# Fitting an antibody to the acidic loops of a glyoxalase-like protein

A surface that mixes carboxylates with prolines, glycines and exposed backbone poses an awkward chemical problem. A binder must cover its small nonpolar patches while compensating the polar groups it removes from water. The target, a glyoxalase-like domain-containing protein from Actinomycetota, presented such a site, largely in loops. All structures and binding outcomes described here were computed, and none came from an assay.

Target sequence: MTTLWTLGCDAADPHRLAAFWALALGYVPEPGYDEPDGASIVDPEGRAPAISFLRVPEPKTAKNRMHVDVRVGSEPAIRVKVAELEAAGATFVRDHRYGPDLSHVVMLDPEGNEFCVA

Starting antibody Fv: VH: EVQLVQSGAEVKKPGASVKVSCKASGYTSRNHFAHWVRQAPGQGLEWIGGILHNYPWTKYRQKFQGRVTMTADTSTSTVYMELSSLRSEDTAVYYCARNRYIRVGGRRHLNYSVWGQGTLVTVSS VL: DVQVTQSPSSLSASVGDRVTITCRSSQSLIDDRGNNRLSWYLHKPGKAPQLLIYEASYRASGVPDRFSGSGSGTDFTLTISSLQPEDFATYYCMQDRYLTLTFGQGTKVEIK

Backbone model:
Amino acid sequence: MTTLWTLGCDAADPHRLAAFWALALGYVPEPGYDEPDGASIVDPEGRAPAISFLRVPEPKTAKNRMHVDVRVGSEPAIRVKVAELEAAGATFVRDHRYGPDLSHVVMLDPEGNEFCVA
Amino acid sequence: EVQLVQSGAEVKKPGASVKVSCKASGYTSRNHFAHWVRQAPGQGLEWIGGILHNYPWTKYRQKFQGRVTMTADTSTSTVYMELSSLRSEDTAVYYCARNRYIRVGGRRHLNYSVWGQGTLVTVSS
Amino acid sequence: DVQVTQSPSSLSASVGDRVTITCRSSQSLIDDRGNNRLSWYLHKPGKAPQLLIYEASYRASGVPDRFSGSGSGTDFTLTISSLQPEDFATYYCMQDRYLTLTFGQGTKVEIK
């Protein structure tokens, strides 16, 4: 039996950030969660942890020490996902390659939080 | 304080379609999940499917997949269930239900305590 | 798909009896926050289902304290400590863990 866990994210605009990550992960808004200073998203299949977003006054000042990896697998799938996320407000930072092979793409979410598409 | 009011009873022939409405009045949240549940004569409660009111997401029980469509009109706080290719075994009372979010002692709780009055759909030759 | 099985399918009882109804799920109903996604309903012909217990053990507003729920994970129990005349009805357990609803087959409680 493993310990239950969820991911908590501090945000300037928790509703916008939740909408972005719902798109990124195929999550949906948590039914019945309607808070002005917070948002929550859930995996509709119930397999992966919920993610919540809480409004905080502190700005982001440094690179993330932990980040989410959005796993899609192949380079064509990575390119499709990157384009989708850019249209939703993410920022492309760089490719990372090992020889000719694309390993992952580094991106920023709408609030400047680093994450990878791999 | 939230009430769900459903459209009136319907009589249909086999092969037709029926569209039942469920309008919420009173205070509602933006992220509510509405469900449709039916009870045929002599049978138990059977889930048909659900829809998130303010988000493009639906889920249908597999036996209804291809025959049911659920939609929402956010401007009127109304959800709809349309069931096509009706058969006599679709004769039932159809209920809508929605979640209620409760905060008790700092904990969040979810239940389905809000139900419509039911809509009788009769499918007969 | 989550399956939920009630026992018994029916029972006969007298006013004042203690009644227990059980519900078993094919999968754990504990969500990410540690809440059991299991509810109990009372249903009478011609009326909408009435919520009695939510999250396995919390009594809904206005429900008398003779109704109690217990259990966790896959095994749950509804108890009526002293059956009243208005309690003769069909009872359903229901799960909502996976953004779907699954009802048990129902337990009819009849007057003896």

HC and LC denote the binder's heavy and light chains, each numbered sequentially. At the start, HC Arg30, HC Arg103 and LC Arg33 formed salt bridges with target Asp34, Glu35 and Glu30, respectively, while CDR-H2 covered target Val28 and Pro29.

## 1. HC Arg108 to Ser and LC Tyr98 to Thr

With HC Arg108 to Ser and LC Tyr98 to Thr, predicted binding weakened. The arginine had rested against target Tyr33 and the tyrosine against target Gly46. Shorter side chains may have fallen out of reach, but no reliable model of the complex emerged.

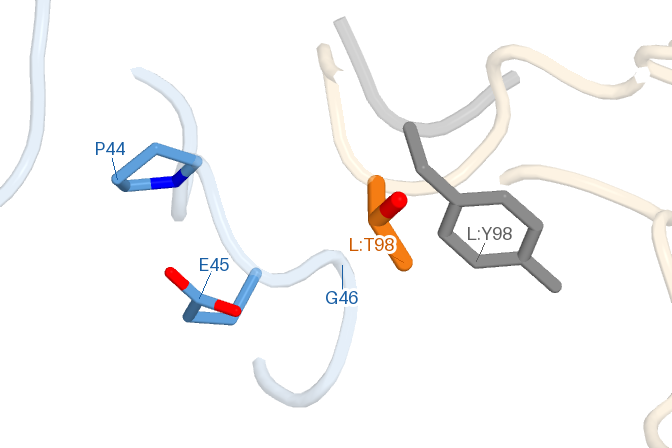
LC Tyr98 to Thr, with the old side chain gray, the new one orange, and target Pro44, Glu45 and Gly46 blue. The close-ups each come from a single predicted structure, whose polar contacts are dashed; the text goes by what most predictions agree on, which may be fewer bonds.

## 2. HC Asn31 to Trp and HC Arg103 to Tyr

For HC Asn31 to Trp with HC Arg103 to Tyr, the prediction was reduced binding. The asparagine had hydrogen-bonded to the backbone of target Gly32 and Tyr33, and the arginine had paired with target Glu35. Added bulk or lost charge could have been responsible, although the new contacts were uncertain.

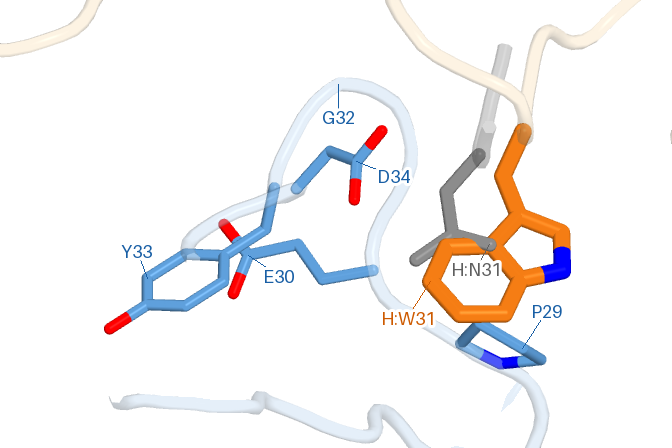
HC Asn31 to Trp, with target Gly32, Tyr33 and Asp34.

## 3. LC Asp31 to Tyr

The predicted affinity of the LC Asp31 to Tyr variant sank far below that of the starting design. The aspartate had only grazed target Leu4, and the variant could not be placed reliably, so the contacts left this loss unexplained.

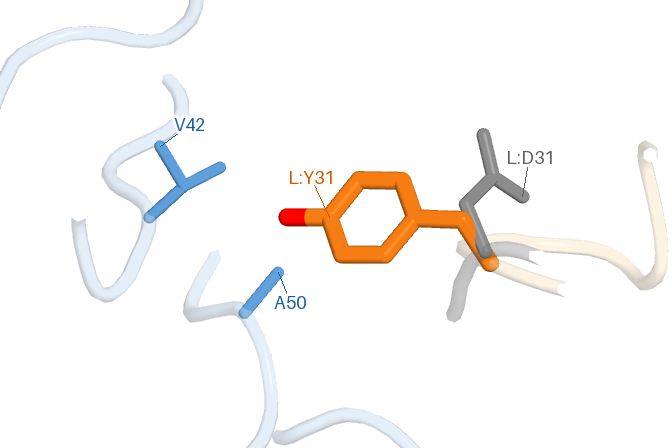
LC Asp31 to Tyr, with target Val42 and Ala50.

## 4. HC Tyr55 to Leu and LC Gly34 to Arg

Making HC Tyr55 to Leu and LC Gly34 to Arg left the starting design much the better predicted binder. The tyrosine had covered target Val28 and Pro29 and hydrogen-bonded to the backbone of target Tyr27, while the glycine had brushed target Leu4. Without a dependable structure, losing the ring and crowding the glycine's position were both plausible causes.

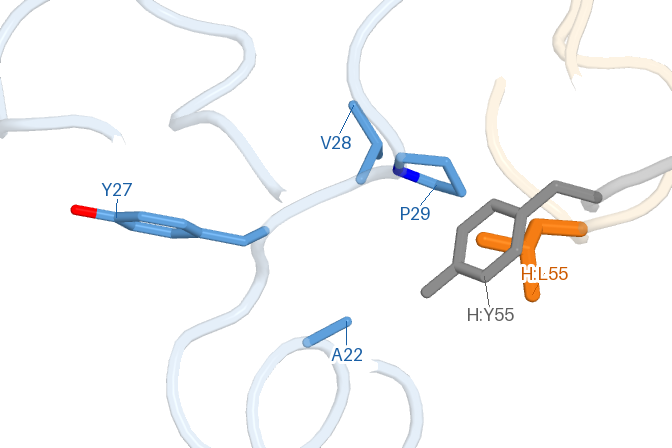
HC Tyr55 to Leu, with target Tyr27, Val28 and Pro29.

## 5. HC Tyr101 to Val

With HC Tyr101 to Val, predicted binding improved, and the substitution was carried forward. This CDR-H3 position kept its contact with target Gly32 but lost target Tyr33. HC Leu52 also left target Val28, and HC Tyr55 lost its hydrogen bond. These losses did not explain the gain, though a compact side chain may have fitted the loop more easily.

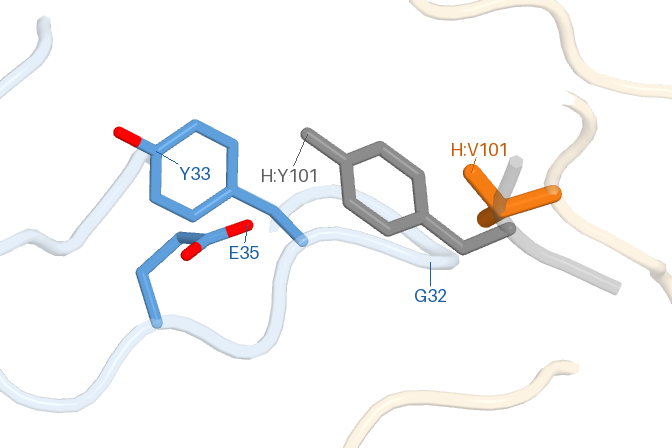
HC Tyr101 to Val, with target Gly32, Tyr33 and Glu35.

## 6. LC Gly34 to Asn and LC Leu99 to Val

For LC Gly34 to Asn with LC Leu99 to Val, the prediction was greatly reduced binding. The CDR-L3 leucine had spanned target Pro31 and Pro44, perhaps too far for valine, but the new arrangement was unresolved. Both designs that replaced LC Gly34 fared very poorly, so the glycine may also have mattered.

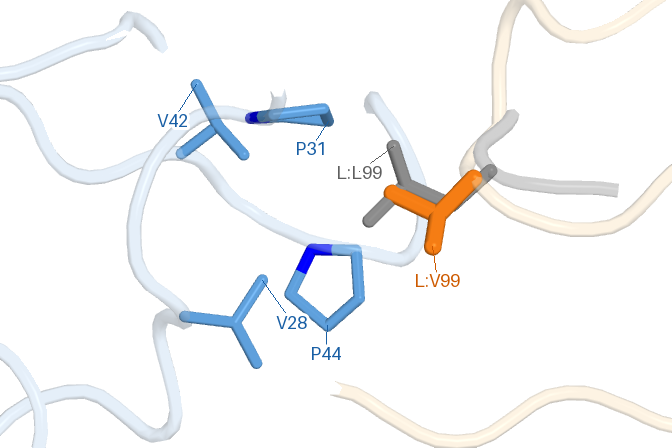
LC Leu99 to Val, with target Pro31 and Pro44.

## 7. LC Asp32 to Asn and LC Tyr98 to Phe

The predicted affinity of the variant with LC Asp32 to Asn and LC Tyr98 to Phe stayed about level with the best design so far, and neither substitution was kept. In CDR-L1, aspartate had contacted target Thr6 and Pro49 and hydrogen-bonded to the backbone of target Ala50, whereas asparagine simply lay against that alanine. Phenylalanine preserved the contact with target Gly46, suggesting that the hydroxyl was dispensable.

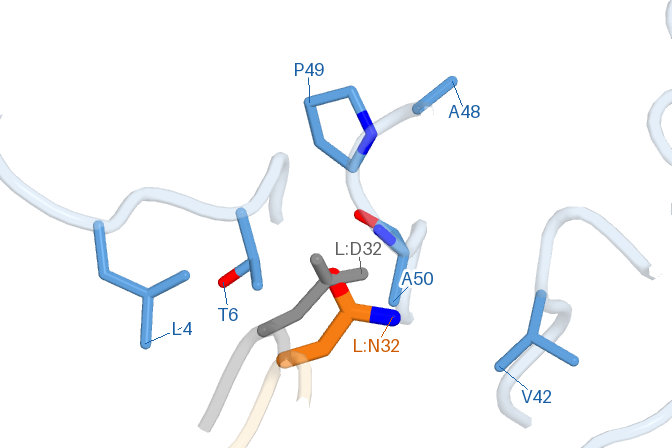
LC Asp32 to Asn, with target Thr6, Pro49 and Ala50.

## 8. LC Asp32 to Pro

Introducing LC Asp32 to Pro left the best design so far the better predicted binder. Proline touched only target Ala50, without the hydrogen bond, and contacts gained elsewhere did not compensate. Since asparagine had also lacked that bond, proline's rigidity or nonpolar character seemed the likelier cause.

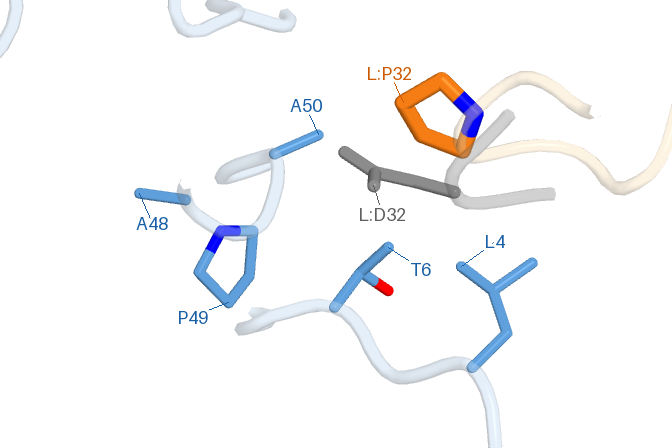
LC Asp32 to Pro, with target Thr6, Pro49 and Ala50.

## 9. HC Arg108 to Trp

With HC Arg108 to Trp, predicted binding weakened. In the best design so far, this CDR-H3 arginine formed a salt bridge with target Glu30 and lay against target Tyr33. Tryptophan met only target Gly32, which probably did not repay the loss of both interactions.

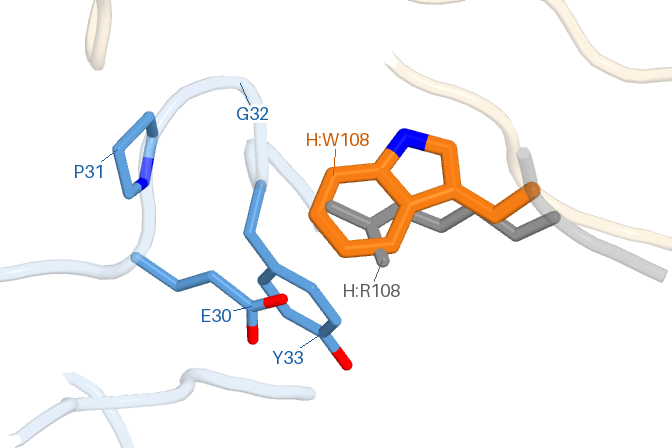
HC Arg108 to Trp, with target Glu30, Gly32 and Tyr33.

## 10. LC Asp32 to Leu

For LC Asp32 to Leu, the prediction was reduced binding. Leucine retained target Pro49 but lost target Thr6 and the bond to target Ala50. Elsewhere, HC Tyr55 regained its hydrogen bond and HC Arg30 lost its salt bridge. Together, the variants at LC position 32 suggested a preference for small polar side chains.

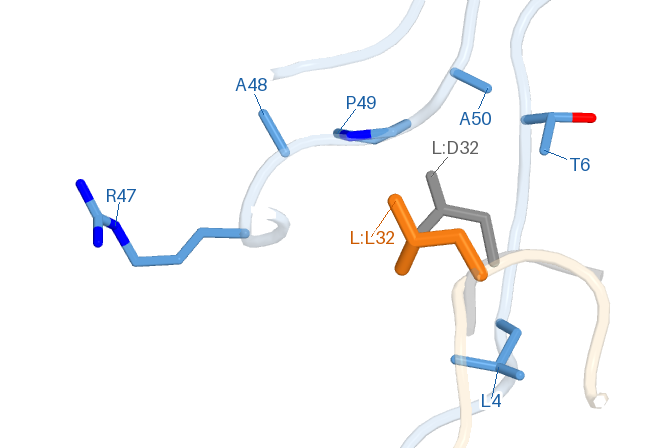
LC Asp32 to Leu, with target Thr6, Pro49 and Ala50.

## 11. HC His53 to Pro and HC Ser113 to Gly

The predicted affinity of the variant with HC His53 to Pro and HC Ser113 to Gly rose above that of the best design so far, and both were kept. Neither position made steady target contact before or after. However, HC Tyr55 recovered its bond to target Tyr27, LC Tyr98 reached target Glu45, and HC Trp57 left target Pro44. Either substitution may have acted indirectly through loop conformation.

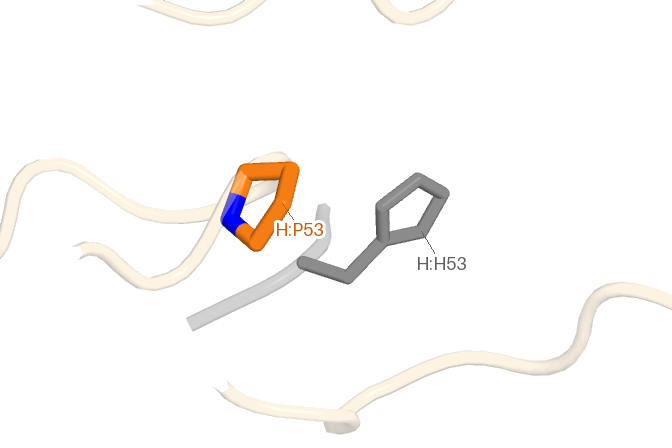
HC His53 to Pro, with no target residue near enough to be drawn.

## 12. HC Arg103 to His and LC Arg97 to Thr

Making HC Arg103 to His and LC Arg97 to Thr left the best design so far a much stronger predicted binder than the variant, whose placement was uncertain. LC Arg97 had by then only skimmed target Gly46, whereas HC Arg103 had paired with target Glu35. Histidine, shorter and mostly neutral, probably could not sustain that salt bridge, although its effect was not isolated.

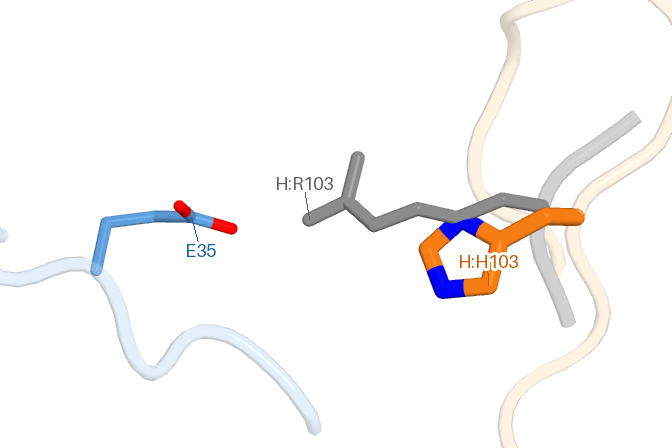
HC Arg103 to His, with target Glu35.

## 13. HC Asn99 to Thr and LC Arg97 to Asn

With HC Asn99 to Thr and LC Arg97 to Asn, predicted binding weakened sharply. Of the CDR-H3 asparagine's faint contacts with target Pro31 and Gly32, threonine kept the first, and LC position 97 lost its marginal contact with target Gly46. Such small changes did not account for the result.

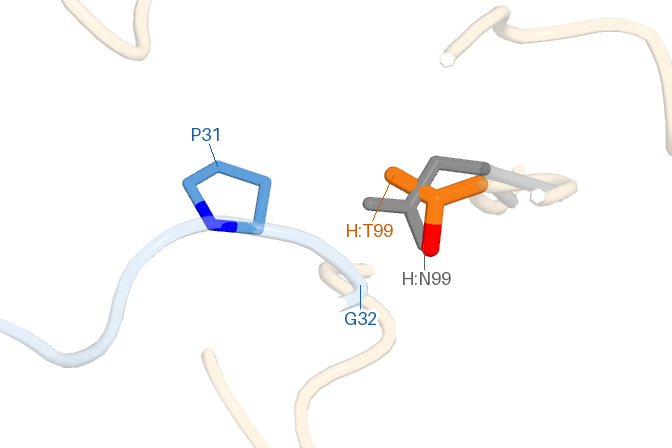
HC Asn99 to Thr, with target Pro31 and Gly32.

## 14. HC Arg30 to Glu and LC Arg33 to Tyr

For HC Arg30 to Glu with LC Arg33 to Tyr, the prediction was reduced binding. The glutamate lost a backbone hydrogen bond to target Asp34 and brought a like charge near it. The tyrosine contacted target Thr6 and Glu30 but replaced the salt bridge to the latter with a hydrogen bond. Both substitutions plausibly worsened the charge match.

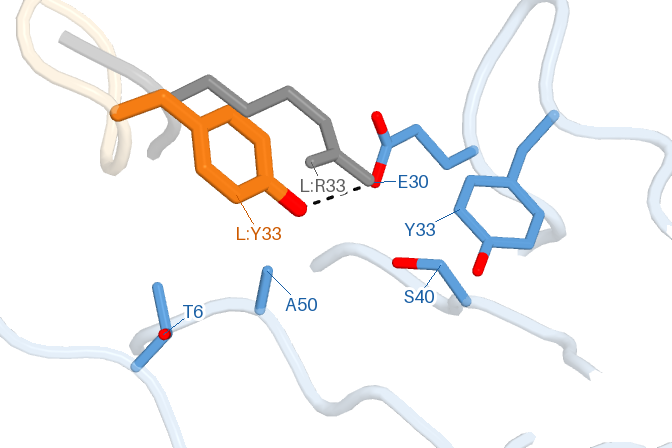
LC Arg33 to Tyr, with target Thr6 and Glu30.

## 15. HC Phe33 to Tyr and HC Tyr55 to Phe

The predicted affinity of the variant with HC Phe33 to Tyr and HC Tyr55 to Phe exceeded that of the best design so far, and both were carried forward. In CDR-H1, the ring stayed on target Pro31 while tyrosine added a hydrogen bond to the backbone of target Pro29. In CDR-H2, phenylalanine gave up the bond to target Tyr27 but covered target Ala22 as well as Val28 and Pro29. Either change could have supplied the gain.

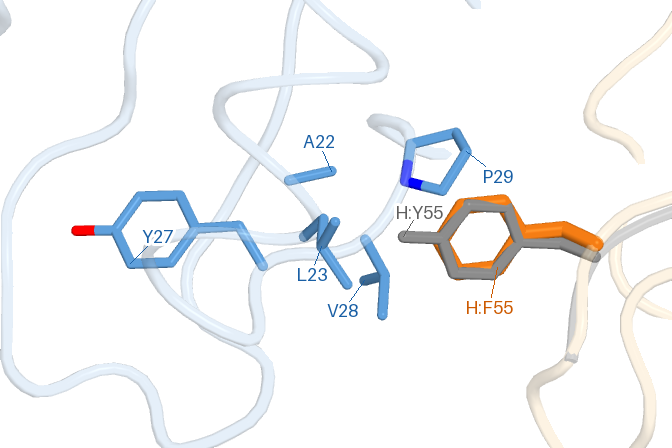
HC Tyr55 to Phe, with target Ala22, Tyr27, Val28 and Pro29.

## 16. HC Phe55 to Glu and HC Lys59 to Gly

Introducing HC Phe55 to Glu and HC Lys59 to Gly left the best design so far the better predicted binder by a wide margin. The ring had covered target Ala22, Val28 and Pro29, and the lysine had just reached target Glu45. Neither replacement held a steady contact, and a carboxylate was probably ill suited to that nonpolar patch.

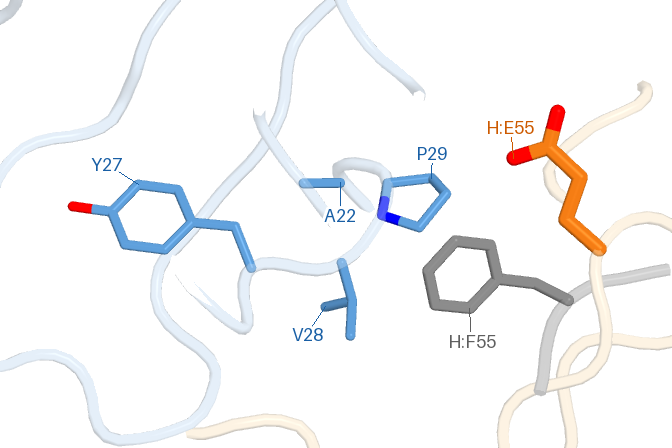
HC Phe55 to Glu, with target Ala22, Val28 and Pro29.

## 17. HC Leu52 to Val

With HC Leu52 to Val, predicted binding weakened. The CDR-H2 leucine had rested on target Pro29, which valine was apparently too short to reach. LC Asp32 also lost its bond to target Ala50, while HC Arg30 gained one to target His15.

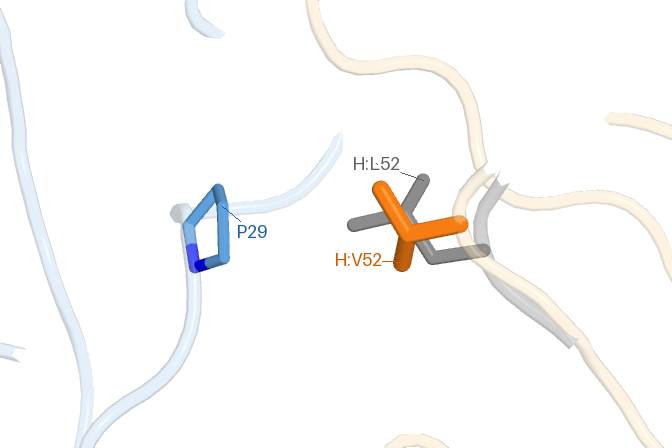
HC Leu52 to Val, with target Pro29.

## The final design and the target's preferences

Design 15 was the best overall and was predicted to bind far better than the start. It carried five HC substitutions: Phe33 to Tyr, His53 to Pro, Tyr55 to Phe, Tyr101 to Val and Ser113 to Gly.

Final sequence: VH: EVQLVQSGAEVKKPGASVKVSCKASGYTSRNHYAHWVRQAPGQGLEWIGGILPNFPWTKYRQKFQGRVTMTADTSTSTVYMELSSLRSEDTAVYYCARNRVIRVGGRRHLNYGVWGQGTLVTVSS VL: DVQVTQSPSSLSASVGDRVTITCRSSQSLIDDRGNNRLSWYLHKPGKAPQLLIYEASYRASGVPDRFSGSGSGTDFTLTISSLQPEDFATYYCMQDRYLTLTFGQGTKVEIK

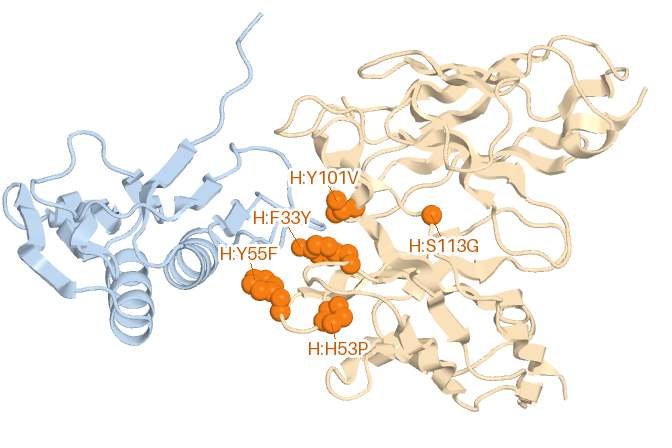
The final complex, with the target pale blue, the binder pale orange, and side chains that differ from the start as orange spheres.

The predictions favored arginines facing the target's carboxylates, with HC Arg103 at target Glu35 and both HC Arg108 and LC Arg33 at target Glu30. For the nonpolar surface around target Val28, Pro29 and Pro31, they favored an aromatic ring at HC position 55 and leucine's reach at HC position 52 and LC position 99. Exposed target backbone was met by hydrogen bonds from HC Asn31, HC Tyr33 and LC Asp32, while compact valine was preferred to tyrosine at HC position 101.

The predictions disfavored removing interface arginines, placing acids at HC positions 30 or 55, and making LC position 32 nonpolar. Designs that replaced LC Asp31, Gly34 or Arg97 also fared very poorly, although those residues had little target contact when they were changed. Because many substitutions came in pairs, the firmest preferences were those tested singly, at HC positions 52, 101 and 108 and LC positions 31 and 32.